# A nanobody against a lipocalin-like domain-containing protein

The target is a lipocalin-like domain-containing protein, or possibly one domain of it. The site is made largely of loops rich in acidic and aromatic side chains, together with neighboring strands.

Target sequence: MTEPVQFFYIDDLIGVWSSEAFFYDAFEDTQLEFHADGTGCHAYLRPDGQEITLFKWKLMNDRIEFEEYLRVSIEVSEVIGEEIYSADRFENKYSARFFKAKGLDVANEEINVIVFYSPLIEGINSQSFGRISKTLDRSLIDVAMRYEQDM

Starting nanobody: EVQLVESGGGLVQPGRSLTLSCAASGFTVSDYSSGWYRQAPGKQRELVAAISDTRIKYADSVKGRFTISRDNAKNSIYLQMNSLRPEDTALYYCAIWDPPTDRRDFGNVKIYWGQGTQVTVSS

Backbone model:
Amino acid sequence: MTEPVQFFYIDDLIGVWSSEAFFYDAFEDTQLEFHADGTGCHAYLRPDGQEITLFKWKLMNDRIEFEEYLRVSIEVSEVIGEEIYSADRFENKYSARFFKAKGLDVANEEINVIVFYSPLIEGINSQSFGRISKTLDRSLIDVAMRYEQDM
Amino acid sequence: EVQLVESGGGLVQPGRSLTLSCAASGFTVSDYSSGWYRQAPGKQRELVAAISDTRIKYADSVKGRFTISRDNAKNSIYLQMNSLRPEDTALYYCAIWDPPTDRRDFGNVKIYWGQGTQVTVSS
Repeated sequence: MTEPVQFFYIDDLIGVWSSEAFFYDAFEDTQLEFHADGTGCHAYLRPDGQEITLFKWKLMNDRIEFEEYLRVSIEVSEVIGEEIYSADRFENKYSARFFKAKGLDVANEEINVIVFYSPLIEGINSQSFGRISKTLDRSLIDVAMRYEQDM
Repeated sequence: EVQLVESGGGLVQPGRSLTLSCAASGFTVSDYSSGWYRQAPGKQRELVAAISDTRIKYADSVKGRFTISRDNAKNSIYLQMNSLRPEDTALYYCAIWDPPTDRRDFGNVKIYWGQGTQVTVSS
């Protein structure tokens, strides 16, 4: 018995993906955005702050090639009541294999899932991401770009 | 006025246990998500354990050793810490928040913090 063959298209990736798409209560989240123009981001989101990493991407069959170029960290300091941020330009290239699956969202409705064979983000063990939106009208890229102007 | 008061920290030897307590006043803990964060010197604050009406989550580094619980009658949140290691040394904070309905709004939630209780694990 052979495993089904999957085909991979750019449109399979476009949108917003969440590692916590499957739960009513999220305590933190890791999100991915893939934009049709070849830009994207991954973000680690906590109640007390966020870290957004911008990348360019290309789909190569069952692999995504990433070129990261900007990381923005944003936190609110309880000590001074002010926003603390950093913005760092860098270069990091890597690729990751993935496969497509189906899952259920919090409303018990079927959603698309992408699963990476190993954790995509250093220090974060999430490998499964459910698509929570096909639209990108509230992109975290725009949030990160606000802090790039202050560099 | 909302207040969270932690207690139960201290200096202990590796392999021992501690129970942290967080007494809440000015609101009802069962209406919120609750958790314990910790911050070691020179490191970012991290979520250790979180609890809501529907879910409990632990950091991978503490699974099987730590247990979070709530006592709604006492309006309190607890962290039972077993098999303590030197790596668990940190300032531990109780925290309470409303989870956002839109996951993209994380990072902008209102969070209430306690002042922290120190846990030091050393031989």

Residues are numbered sequentially along each chain, not by an antibody scheme. All structures, and all verdicts on whether binding rises, falls or holds, come from computation rather than experiment. Each step tests one nanobody mutation against the reference, the best design so far.

## CDR3 and its partners

The first step changes aspartate 102 to threonine; the aspartate forms a salt bridge with target Arg138. The variant is predicted to bind worse and is set aside. It cannot be placed reliably on the target, but losing the charge pair is a plausible cause.

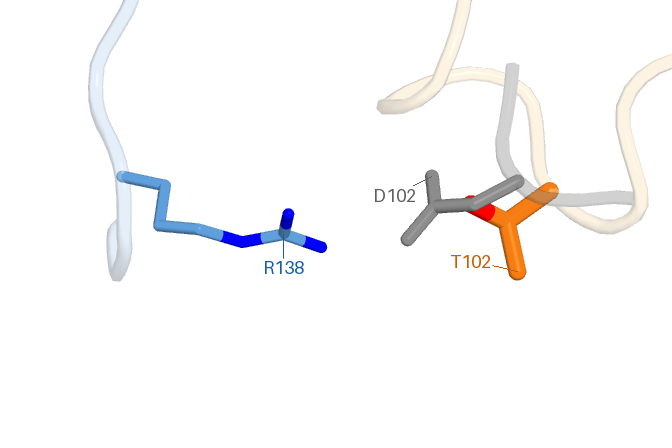
Aspartate 102 to threonine beside target Arg138, with the old side chain gray, the new one orange and the target blue. Here and below, any dashes link polar atoms that lie close in one sampled model; the text follows the consensus of the predictions, so the two can differ.

Next comes valine 109 to tyrosine, where the valine rests against target Pro47. Predicted binding holds about level, so the reference stays. Tyrosine also meets Pro47, while contacts elsewhere come and go, suggesting that the larger ring fits but adds little.

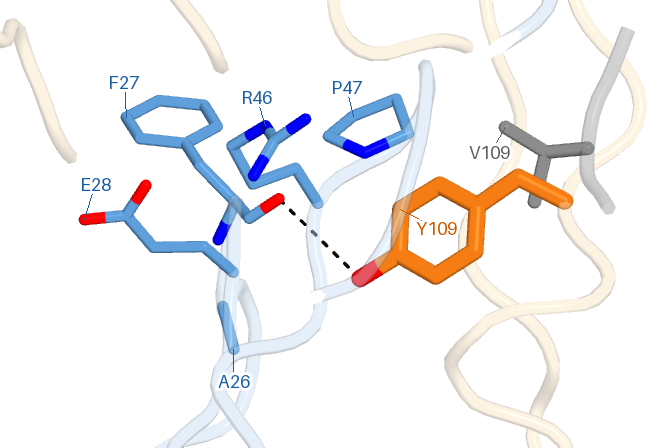
Valine 109 to tyrosine, with target Phe27, Arg46 and Pro47.

## CDR2 and the target loop around Phe27

Isoleucine 51 to arginine alters a residue that only grazes target Phe27. The predicted effect is neutral, and isoleucine is retained. Arginine is equally peripheral, which probably explains the indifference.

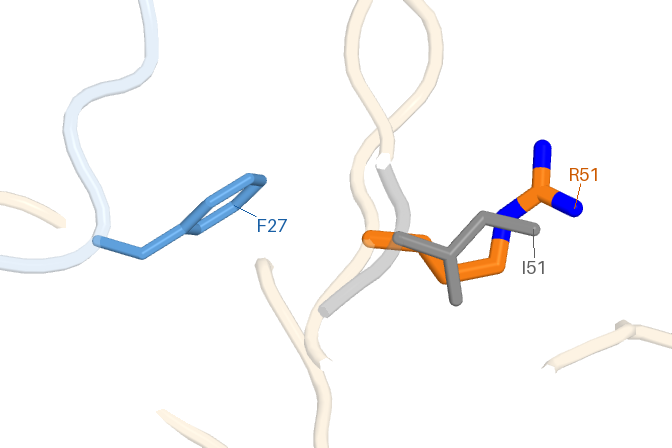
Isoleucine 51 to arginine, near target Phe27.

Serine 52 to leucine replaces a side chain that hydrogen-bonds to target Asp25 and nestles against it and Phe27. This mutation is predicted to weaken binding and is dropped. No dependable complex emerges; leucine lacks the hydroxyl and may also be too bulky.

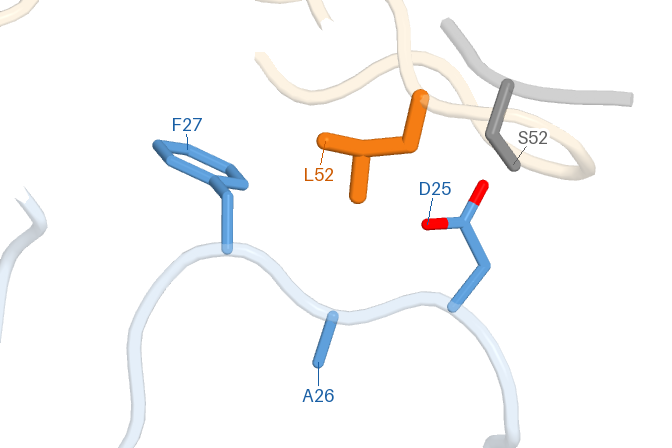
Serine 52 to leucine, with target Asp25, Ala26 and Phe27.

Threonine 54 to tyrosine changes another hydrogen-bond partner of target Asp25. The variant scores about even with the reference and is not adopted. Tyrosine leans on target Tyr24 and Asp25 and hydrogen-bonds to Tyr24 instead. Among other shifts, nanobody Arg103 gains a salt bridge to target Glu33 while nanobody Lys57 loses one to Glu28, so gains and losses may cancel.

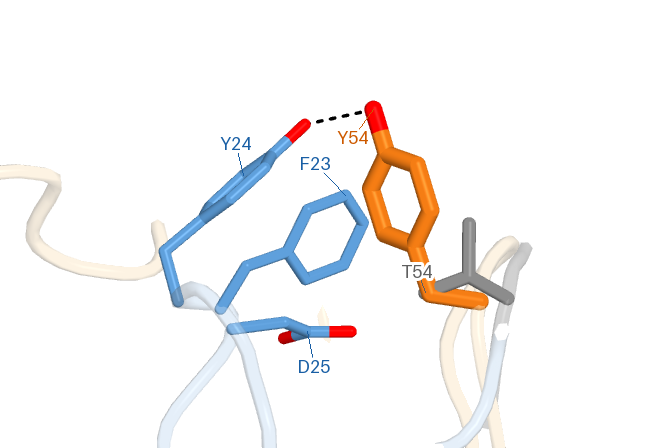
Threonine 54 to tyrosine near target Tyr24 and Asp25, with the old binder laid onto the new pose.

## Charged and nonpolar contacts in CDR3 and CDR2

Arginine 104 to lysine affects a residue that touches target Val16, pairs with Asp137 and lies near the like-charged Arg138. The predicted effect is negative, so arginine stays. The variant's placement is uncertain, but since lysine is also positive, arginine's reach or flat guanidinium group probably matters.

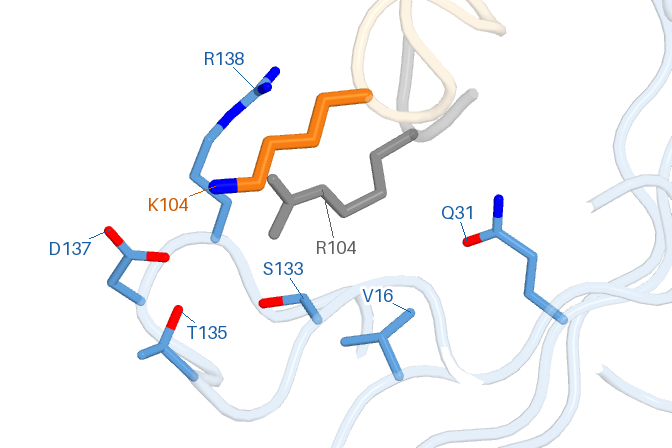
Arginine 104 to lysine, laid onto the reference pose, with target Val16, Asp137 and Arg138.

Alanine 50 to leucine enlarges a side chain lying against target Phe27. It scores below the reference and is discarded. There is no trustworthy model of its contacts, though leucine may crowd the ring.

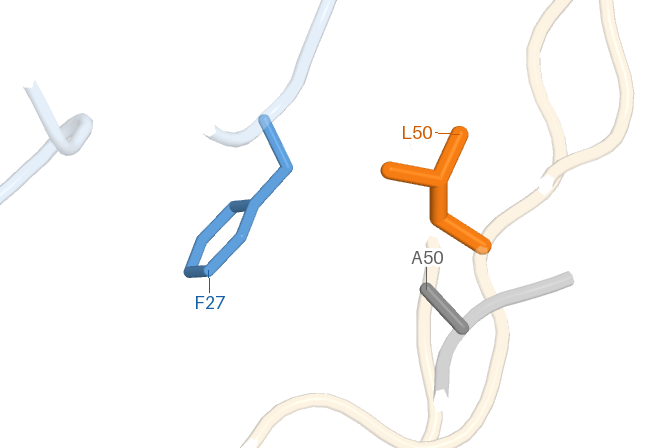
Alanine 50 to leucine, beside target Phe27.

Aspartate 105 to proline replaces the other salt-bridge partner of target Arg138. Binding is predicted to weaken, and the reference stands. The bound arrangement is unresolved; either the missing charge or proline's constraint on the CDR3 backbone could be responsible.

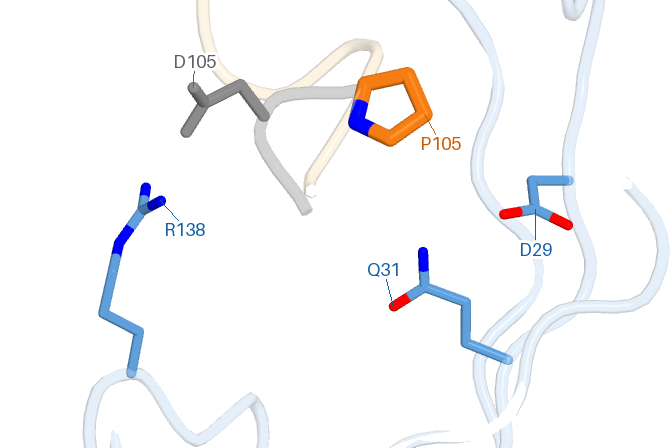
Aspartate 105 to proline, laid onto the reference pose, with target Asp29, Gln31 and Arg138.

Isoleucine 51 to aspartate revisits the position at the fringe of target Phe27. This variant is predicted to bind worse and is left behind. It has no convincing placement, and isoleucine's faint contact does not explain the result. Since arginine is tolerated, a negative charge near this acidic site, or a disturbed CDR2, may be the problem.

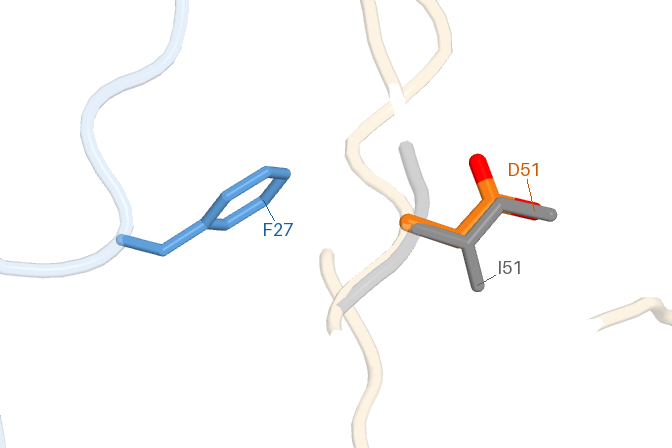
Isoleucine 51 to aspartate, laid onto the reference pose, near target Phe27.

Arginine 55 to tyrosine exchanges a residue that pairs with target Glu20, lies against Phe23 and Phe27, and hydrogen-bonds to the Asp25 backbone. The predicted effect is negative, and arginine remains. The new contacts cannot be modelled with confidence, but tyrosine's inability to form the salt bridge is a likely factor.

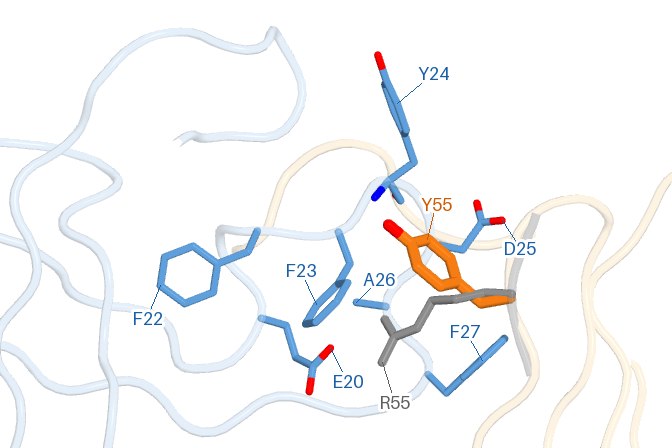
Arginine 55 to tyrosine, laid onto the reference pose, with target Glu20, Phe23, Asp25 and Phe27.

Isoleucine 51 to methionine again varies the glancing contact with target Phe27. Predicted binding is essentially unchanged, as is the reference. Methionine also just brushes the ring. Like arginine, and unlike aspartate, it has a long nonpolar stretch, which may be all this position needs.

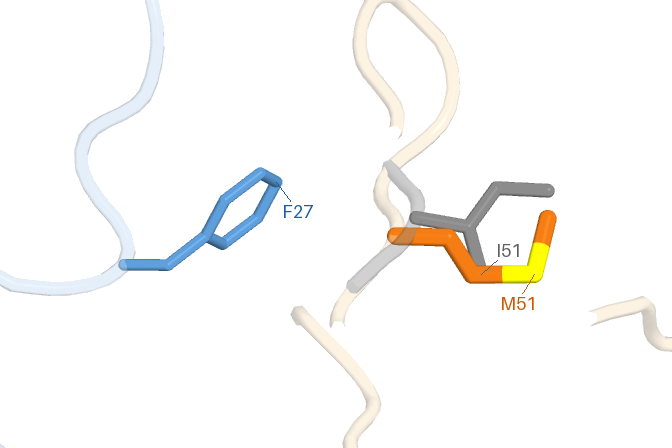
Isoleucine 51 to methionine, near target Phe27.

## CDR3 and CDR1 beside target Ala26

Phenylalanine 106 to tryptophan changes a CDR3 ring seated between two target segments, Ala26 to Asp29 and Leu45 to Pro47. The variant is predicted to bind better and becomes the reference. Tryptophan touches the same residues, and nanobody Arg104 gains a hydrogen bond to target Ser133. The larger ring probably fills the space more completely.

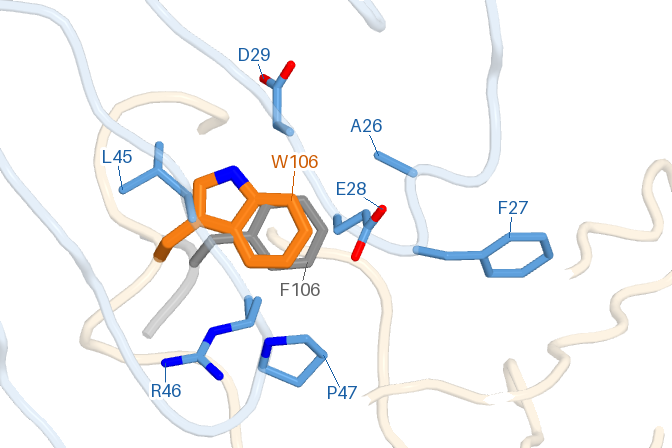
Phenylalanine 106 to tryptophan, with target Ala26 to Asp29 and Leu45 to Pro47.

In CDR1, serine 33 to tyrosine replaces a small residue touching target Phe27. The mutation is predicted to strengthen binding and is carried forward with Trp106. Tyrosine lies along target Asp25, Ala26 and Phe27, hydrogen-bonding to Asp25 and the Ala26 backbone. Elsewhere, nanobody Arg45 gains a salt bridge to target Glu78, while nanobody Lys57 and Asp105 lose theirs to target Glu28 and Arg138. The added packing and bonds apparently outweigh those losses.

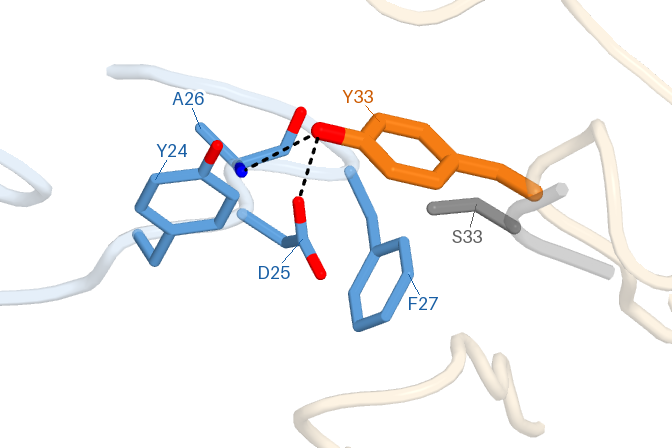
Serine 33 to tyrosine, with target Asp25, Ala26 and Phe27.

## Around target Phe27, Asp137 and Glu20

Alanine 50 to valine puts a branched side chain where a methyl group meets target Phe27. It scores far below the reference and is rejected. Valine still touches the ring, but nanobody Ser52 loses its packing against target Asp25. Together with the leucine result, this suggests that extra bulk disturbs the seating of CDR2.

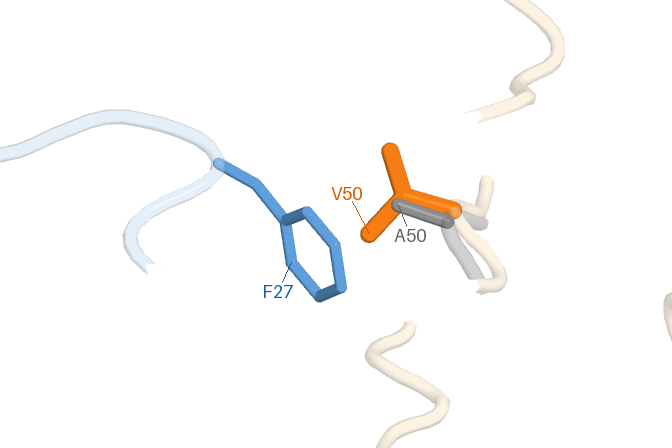
Alanine 50 to valine, beside target Phe27.

Arginine 104 to asparagine changes the residue that contacts target Val16 and Asp137 and sits near Arg138. The predicted effect is strongly negative, so arginine is kept. Asparagine only skims Arg138, and nanobody Asp102 loses its salt bridge to that residue; new contacts from nanobody Arg103 seem not to compensate. Considering lysine too, the position appears to need arginine's shape as well as its charge.

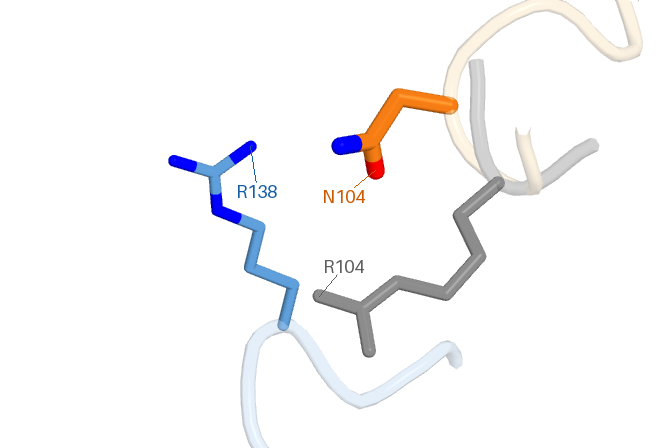
Arginine 104 to asparagine near target Arg138, with the old binder laid onto the new pose.

Arginine 55 to isoleucine replaces the partner of target Glu20, Phe23, Asp25 and Phe27. The variant is predicted to bind much worse and is not kept. Isoleucine touches Asp25 and Phe27, but the salt bridge, backbone hydrogen bond and Phe23 contact are gone. As with tyrosine, an uncharged side chain seems unable to do arginine's combined polar and nonpolar work.

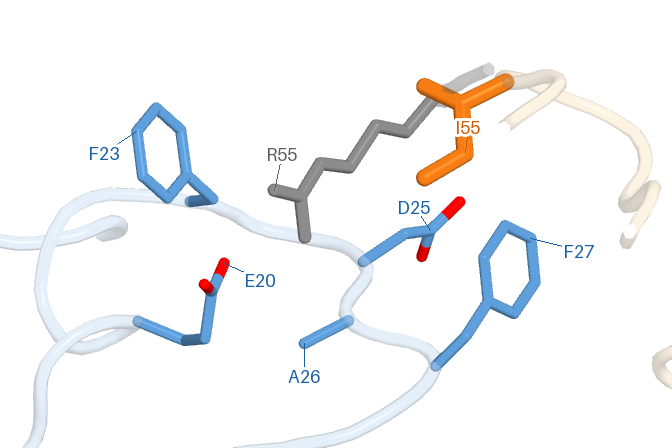
Arginine 55 to isoleucine, with target Glu20, Phe23, Asp25 and Phe27.

## The whole interface

The best design combines phenylalanine 106 to tryptophan with serine 33 to tyrosine. It is predicted to bind far better than the start, with moderate confidence in the modelled interface.

Final nanobody: EVQLVESGGGLVQPGRSLTLSCAASGFTVSDYYSGWYRQAPGKQRELVAAISDTRIKYADSVKGRFTISRDNAKNSIYLQMNSLRPEDTALYYCAIWDPPTDRRDWGNVKIYWGQGTQVTVSS

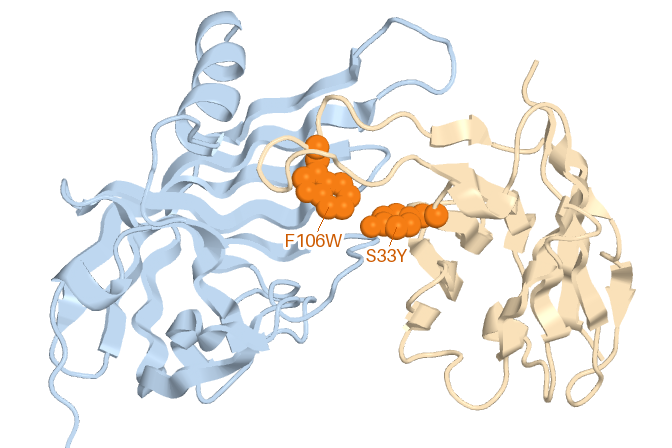
The final complex, with the target pale blue, the nanobody pale orange and its Tyr33 and Trp106 side chains as orange spheres.

The predictions favor a binder that closely surrounds the target loop carrying Asp25 and Phe27. Large aromatics suit two nanobody positions: tryptophan at 106, between that loop and target Pro47, and tyrosine at 33, where it both packs and hydrogen-bonds. Positions 50 and 52 favor small residues, alanine and serine. Arginine is preferred at 55 and 104, facing target Glu20 and Asp137, and aspartate at 102, facing target Arg138.

Nanobody positions 54 and 109 accept tyrosine, and 51 accepts arginine or methionine, without predicted gain. The changes to avoid, by these predictions, are added bulk at 50 or 52, aspartate at 51, threonine at 102, proline at 105, and replacement of Arg55 or Arg104, in the latter case even by lysine.